# Editing a minibinder against a four-helix bundle copper-binding protein

The target was a four-helix bundle copper-binding protein from the Bacteroidota/Chlorobiota group.

Target sequence: MKPLNNEIQQCIDECNACITAARICLDQHMGEPDMKKCHQLCLDCIALCTACVQMLASQSDYVNRVCAICADLCKACAEECSKFDSEVCKQCAEKCKACAESCAKMAA

Starting binder: GIEEELIKEYVRLVIKFATALANGASDEELEKLLEAMQKLKDSIEANVDDVPEPYRGTLKRMASILELIVSN

The predicted pose of the binder on its target:
Amino acid sequence: MKPLNNEIQQCIDECNACITAARICLDQHMGEPDMKKCHQLCLDCIALCTACVQMLASQSDYVNRVCAICADLCKACAEECSKFDSEVCKQCAEKCKACAESCAKMAA
Amino acid sequence: GIEEELIKEYVRLVIKFATALANGASDEELEKLLEAMQKLKDSIEANVDDVPEPYRGTLKRMASILELIVSN
């Protein structure tokens, strides 16, 4: 049994880190009225990155196209999360930015 | 406005498409999603010049991603 390509595995790891950070940010800031856009983007990122991980692991013929979507959405999430001065939002912004960069390379 | 509705539909459709792919959706289901994505791309392009920034730039980028998905 052969392991996945290192670049694919790294993209999977960044997507999983983004999912985790986005979920923590969402749950710890639930109900804050000025964070509705941030929360929606976190939810969208979680859903999309989950699908992206499955497609990266299976090396789907559509992986490059889905990674283009993932890169775009994660970049938007990172930008929104960076507006907030909390540790979990900073971590979410950092992980989503790393995920977006990895996915952009996979989409190229 | 129309720009916000287009953005919401974009996010809904691209997540639905990615999830369907990940779950091994049938060719019939994927074809319907690609048709919906093409219709959305057409709607974005029909409206994009009439919406203010920053929405215009966002919608142009979304239309480019939809083109990438539906043209292959």

Every structure and every gain, loss or neutral effect described here was computed, not measured.

## Variant 1

The binder received F17->W and A18->L in helix 1, and N72->G at its C-terminus. The old residues had packed on target Y62, V66 and R65, respectively. Predicted binding dropped sharply. No reliable pose emerged, so the edits could not be judged separately.

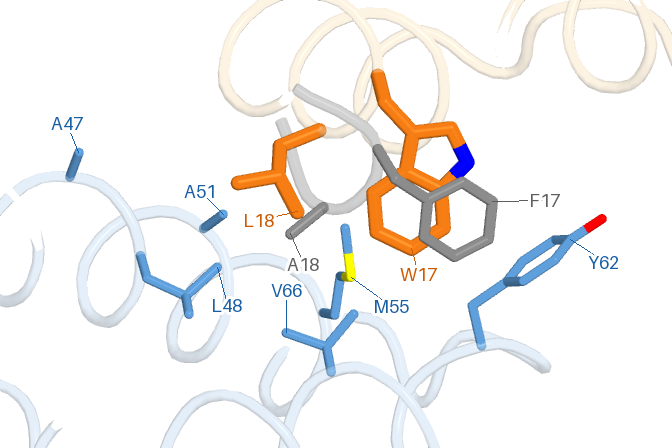
A18->L and F17->W near target Y62 and V66, with old side chains gray, new ones orange and target residues blue. The close-ups each come from a single predicted structure, whose polar contacts are dashed; only those that persist from model to model count as bonds in the text.

## Variant 2

I15->W replaced a helix 1 residue that lay against target D44. According to the model, binding decreased. The placement was uncertain, but the large indole may not have fitted where isoleucine had.

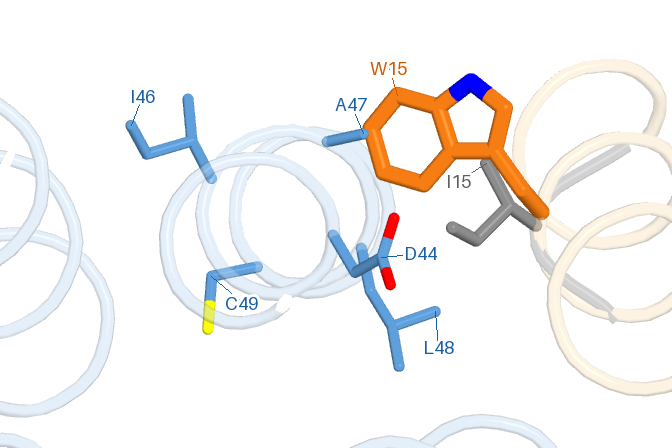
I15->W, overlaid on the earlier pose, near target D44, A47 and L48.

## Variant 3

A22->F and N72->D altered residues touching target A51 and Q54, and target R65, respectively. Predicted affinity fell. With no dependable structure, neither the added ring nor the added charge could be singled out.

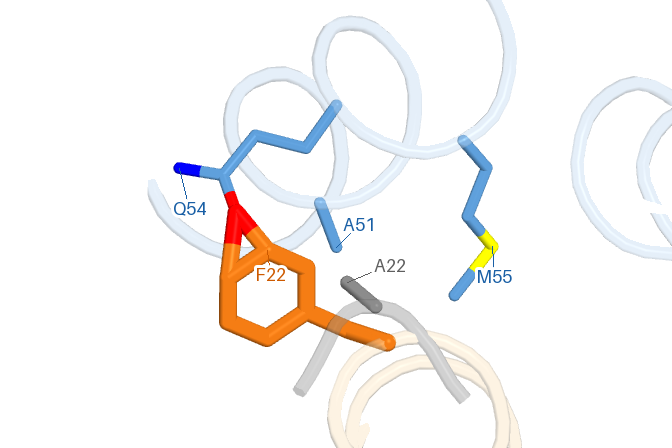
A22->F beside target A51, Q54 and M55.

## Variant 4

V11->I, V14->I and A18->I enlarged helix 1 residues that met target D44, I69 and V66, respectively. They made for a worse predicted binder, with no settled pose. This face of the helix may have had little spare room.

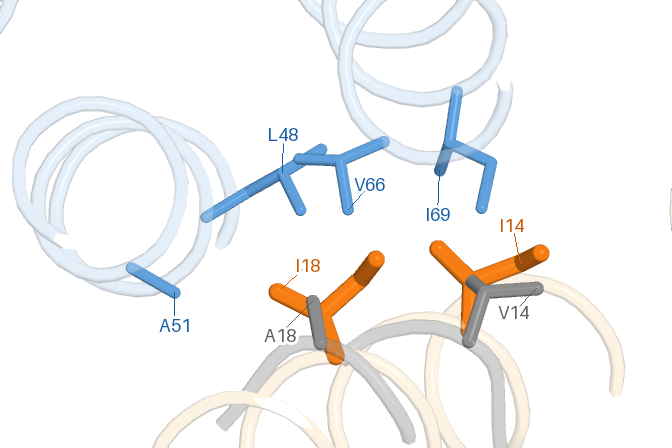
A18->I and V14->I near target L48, A51, V66 and I69.

## Variant 5

I15->F and F17->M were tried at the binder's contacts with target D44 and Y62. Binding dropped steeply, per the model. The complex was too uncertain to show why.

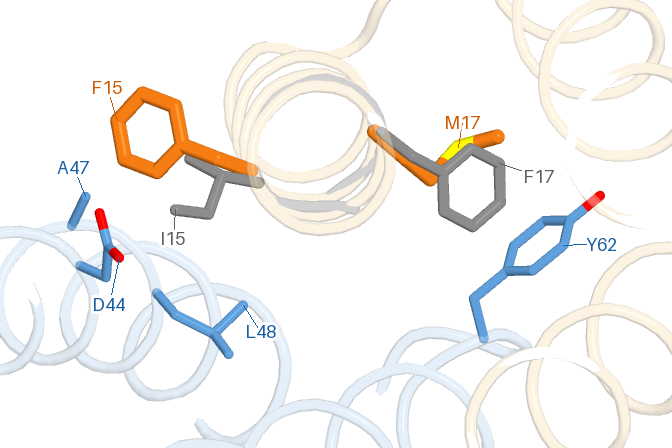
I15->F and F17->M, overlaid on the earlier pose, near target D44, L48 and Y62.

## Variant 6

L21->Y and A22->I changed the end of helix 1, where leucine touched target M55 and Y62, and alanine touched target A51 and Q54. Modelled binding decreased. No clear pose formed, though crowding was plausible because both side chains had grown.

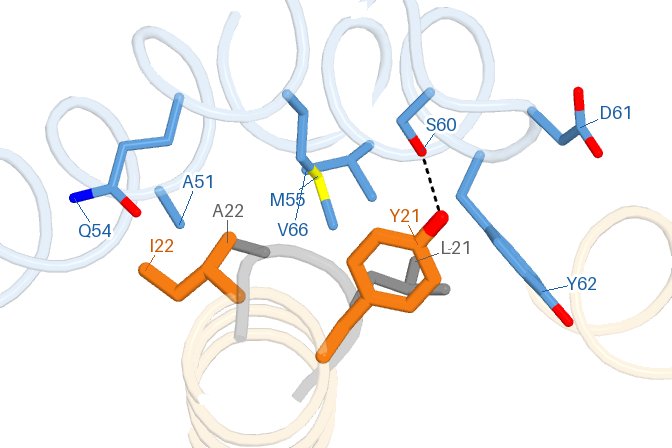
L21->Y and A22->I near target A51, Q54, M55 and Y62.

## Variant 7

L21->A shortened the side chain lying against target M55 and Y62. Predicted affinity rose, and this variant became the working design.

Binder A21 kept only the M55 contact, and binder R61 stopped packing on target D72. However, binder F17 gained target V66, binder A22 gained M55, and binder L30 reached Y62. Removing bulk probably let the surrounding residues settle closer to the target.

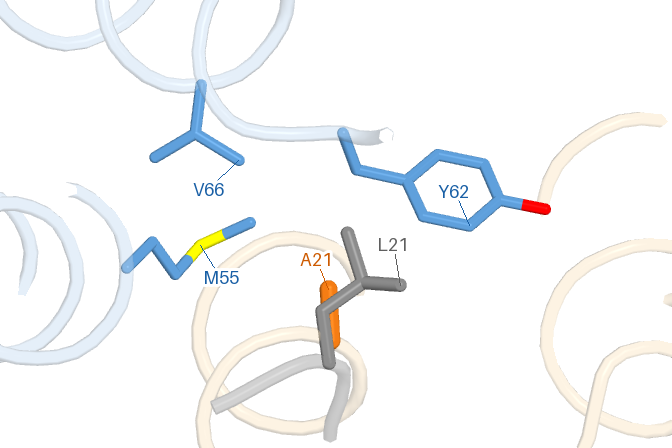
L21->A near target M55, Y62 and V66.

## Variant 8

I15->T, A21->L and N72->Q came together. Binder I15 had packed on target D44 and L48, A21 had touched target M55, and N72 had a backbone hydrogen bond with target R65. The result was a far worse predicted binder, without a trustworthy pose. Restoring leucine reversed the previous edit and probably contributed.

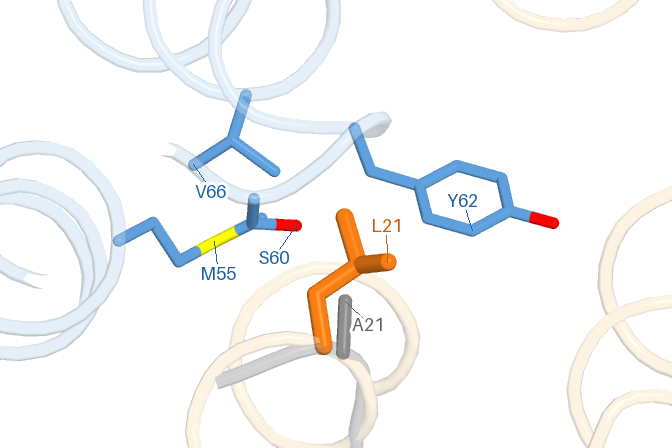
A21->L, overlaid on the earlier pose, near target M55, Y62 and V66.

## Variant 9

A21->S and A22->K were tried where both alanines touched target M55, with A22 also meeting target A51 and Q54. Predicted binding dropped heavily. No pose was reliable, but a hydroxyl and a long, charged side chain may have suited this largely nonpolar patch poorly.

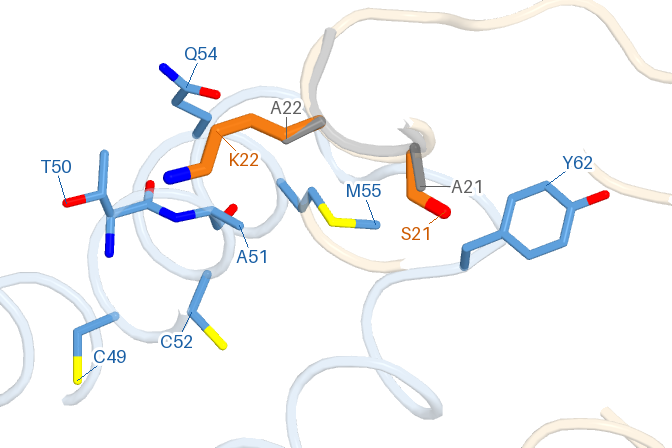
A22->K and A21->S, overlaid on the earlier pose, near target A51, Q54 and M55.

## Variant 10

D42->E lengthened a helix 2 residue with no steady target contact. According to the model, binding was essentially unaffected. Glutamate kept the charge and likewise stayed off the interface. The edit was not retained.

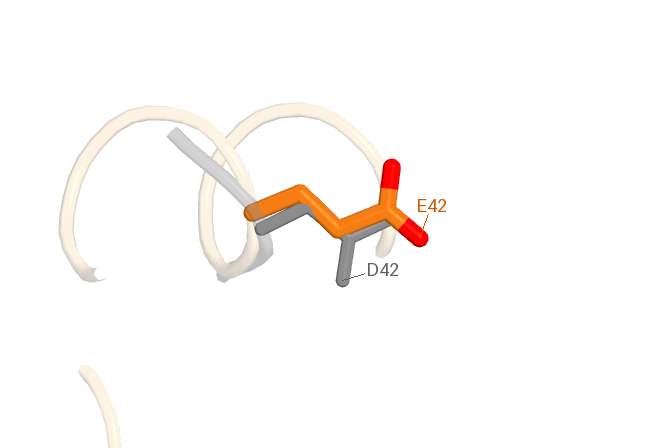
D42->E, with no target residue close enough to draw.

## Variant 11

V11->T in helix 1 accompanied L68->F and I69->V in helix 3. Binder V11 had packed on target D44, and L68 had grazed target A68. Binder I69 had packed on target R65 and I69, with a backbone hydrogen bond to R65. Predicted affinity rose, and all three edits entered the working design.

Binder F68 now packed on target A68, V69 preserved the isoleucine's contacts, and T11 only brushed D44. Binder F17 also reached target R65. The new ring may have covered the small alanine better, although its contribution was not isolated.

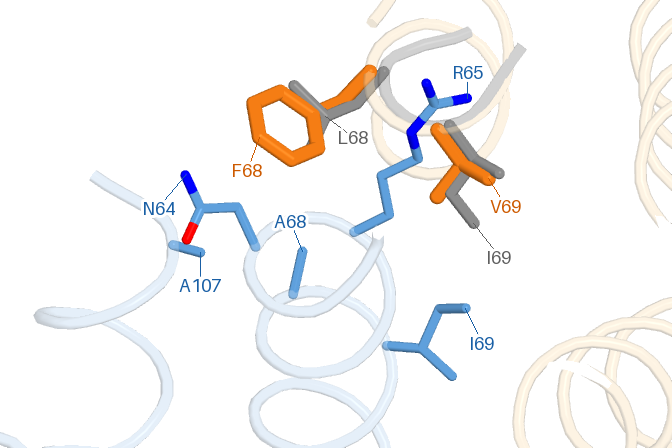
I69->V and L68->F near target R65, A68 and I69.

## Variant 12

I15->F, A22->V and R61->A were combined. Binder I15 had touched target D44 and L48, A22 had touched target A51, Q54 and M55, and R61 had formed a salt bridge with target D72. They made for a much worse predicted binder.

Binder F15 traded target L48 for L73, V22 kept the same partners, and F68 reached target A107. Binder A61 made no steady contact. Losing the salt bridge was a plausible cost, but the bulkier helix 1 residues could also have mattered.

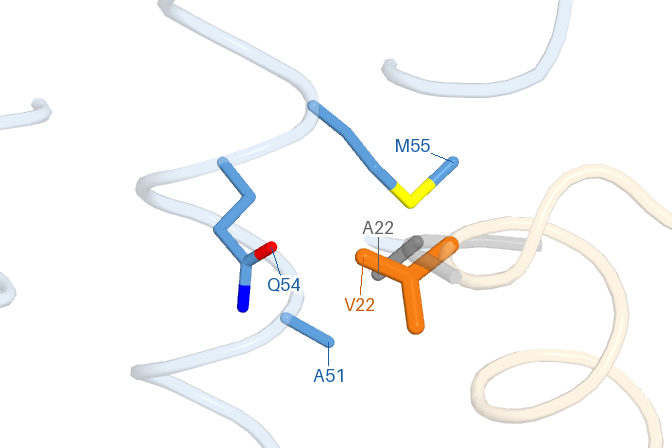
A22->V beside target A51, Q54 and M55.

## Variant 13

L30->I and M62->R were tried in helices 2 and 3. The leucine had packed on target Y62, while the methionine had no steady partner. Predicted binding rose greatly, and both edits joined the working design.

Binder I30 kept the tyrosine contact, and R62 packed on target D72 and formed a salt bridge with it. Binder T11, A21 and F68 gained packing on target D44, Y62 and R65, respectively. A further positive charge beside the aspartate was the likeliest explanation, though neither edit was tested alone.

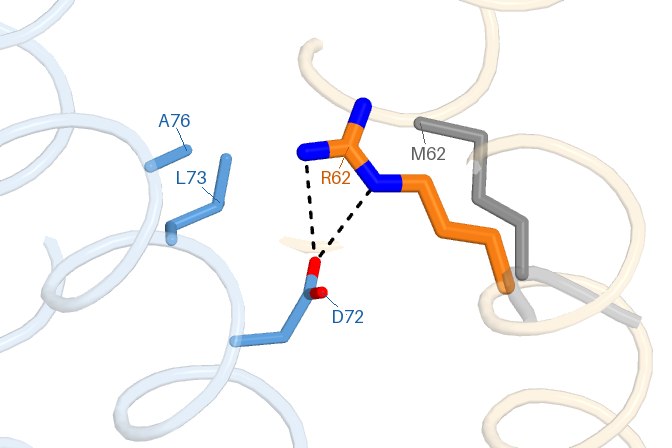
M62->R near target D72, L73 and A76.

## Variant 14

F17->A and F68->V removed two aromatic rings. Binder F17 had spanned target Y62, R65, V66 and I69, and F68 had covered target R65 and A68. According to the model, binding decreased.

Neither replacement touched the target steadily. Binder I15, A18 and R62 also lost packing on target L48, V66 and D72, respectively, suggesting that one or both rings helped seat the wider interface.

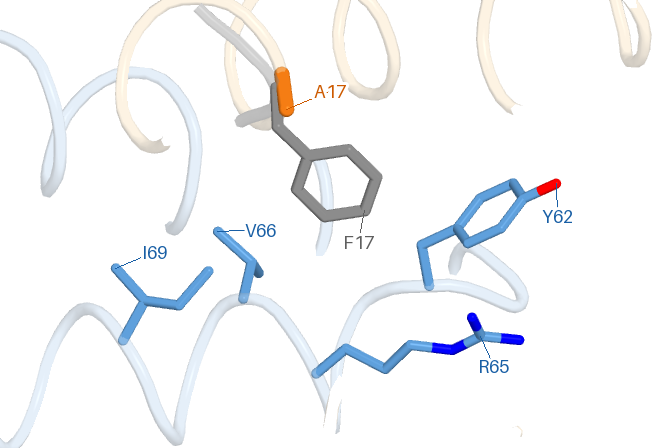
F17->A near target Y62, R65, V66 and I69.

## Variant 15

I15->V and I65->W replaced isoleucines in helices 1 and 3. The first had touched target D44 and L48, and the second target A68, I69 and D72. Predicted affinity fell sharply. Binder V15 lost D44, and W65 lost I69, so either edit could have loosened the fit.

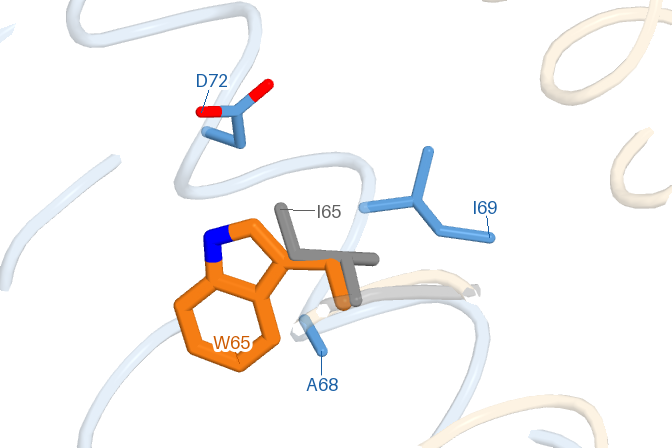
I65->W beside target A68, I69 and D72.

## Variant 16

I30->M changed the helix 2 residue resting on target Y62. It left predicted binding about the same and was not kept. Methionine maintained the contact, although binder N72 lost its backbone hydrogen bond with target R65. The position appeared to tolerate different nonpolar shapes.

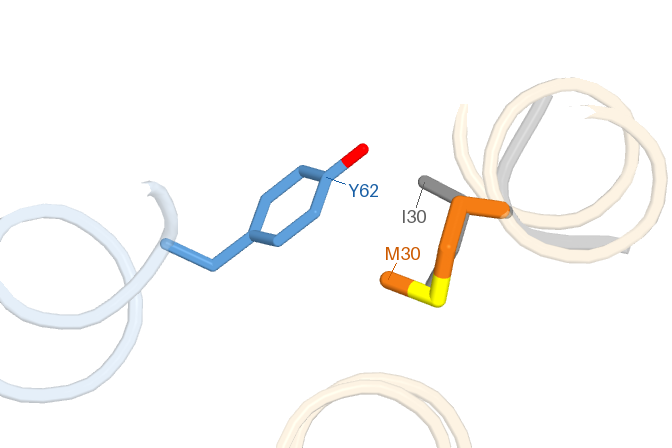
I30->M beside target Y62.

## Variant 17

V14->Y, V69->Q and N72->D were tried together. Both valines had packed on target I69, and binder V69 and N72 each had packing and a backbone hydrogen bond with target R65. Modelled binding dropped steeply.

Binder Y14 still touched target I69, but Q69 did not, and both hydrogen bonds disappeared. Binder F68 also left target A68. A new salt bridge from binder D72 to target R65, and added packing of binder R61 on target D72, evidently did not compensate.

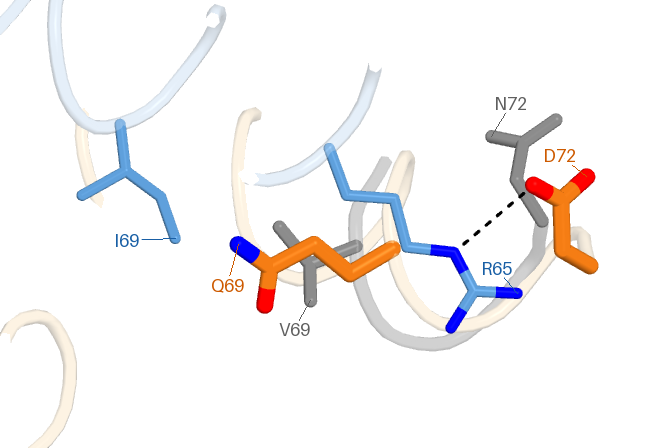
V69->Q and N72->D near target R65 and I69.

## Variant 18

E67->D shortened a helix 3 residue lacking steady target contact. According to the model, binding hardly changed. Aspartate also found no partner, which probably explained the neutral result, and the edit was set aside.

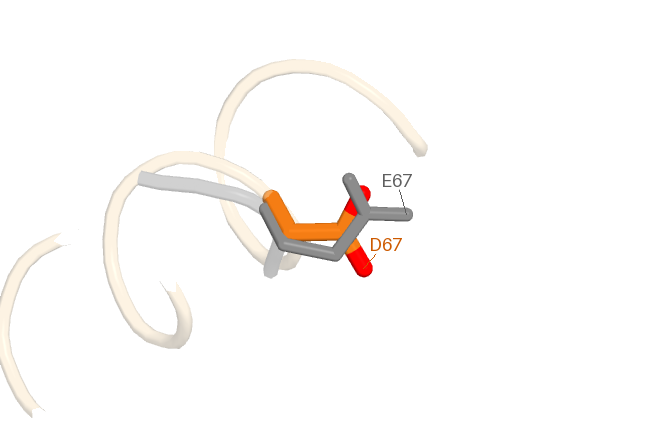
E67->D, with no target residue near enough to show.

## Variant 19

I65->W alone replaced the binder isoleucine that met target A68, I69 and D72. Predicted affinity fell sharply.

Binder W65 lost target I69, while binder I15, F17 and R62 lost packing on target L48, I69 and D72, respectively. The bulky ring probably wedged the helices away from the target. This edit alone could therefore account for the large loss in variant 15.

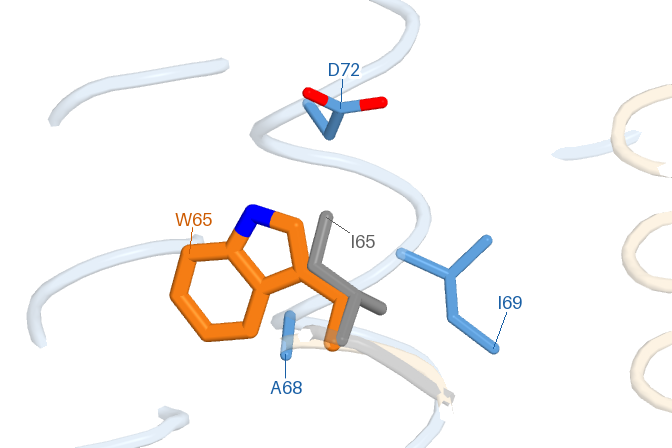
I65->W near target A68, I69 and D72.

## The final design

Variant 13 was the best overall, with a confidently modelled interface and far better predicted binding than the start. It carried V11->T, L21->A, L30->I, M62->R, L68->F and I69->V.

Final binder: GIEEELIKEYTRLVIKFATAAANGASDEEIEKLLEAMQKLKDSIEANVDDVPEPYRGTLKRRASILEFVVSN

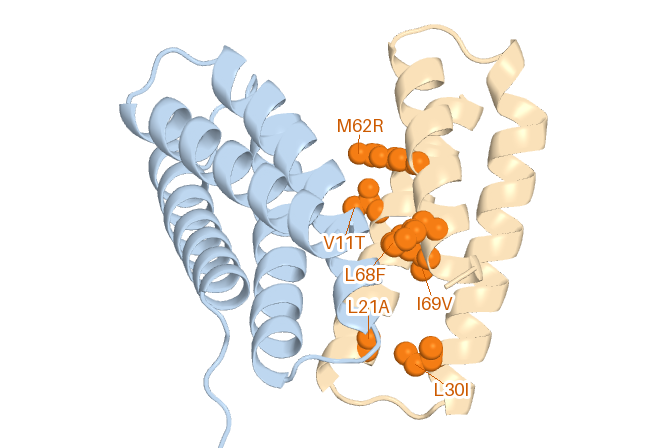
The final complex, with the target pale blue, the binder pale orange and side chains that differ from the start as orange spheres.

## What the predictions favored

On binder helix 1, the predictions favored alanine at position 21, facing target M55 and Y62, alongside the original alanines at 18 and 22. Binder F17 spread across target Y62, R65, V66 and I69, with V14 on target I69 and I15 on target D44 and L48. On helix 2, position 30 accepted either isoleucine or methionine against target Y62.

On helix 3, the favored arrangement placed binder R61 and R62 against acidic target D72, and F68 over target R65 and A68. Compact, nonpolar binder I65 and V69 covered target I69, while V69 and N72 made backbone hydrogen bonds with target R65. Conservative edits at binder positions 42 and 67, off the interface, made little difference.

The clearest things to avoid were tryptophan at binder positions 15 and 65 and leucine at 21. Evidence from combined edits also argued against enlarging 14, 18 or 22, removing the phenylalanines or R61, and placing polar side chains at 21, 22 or 69.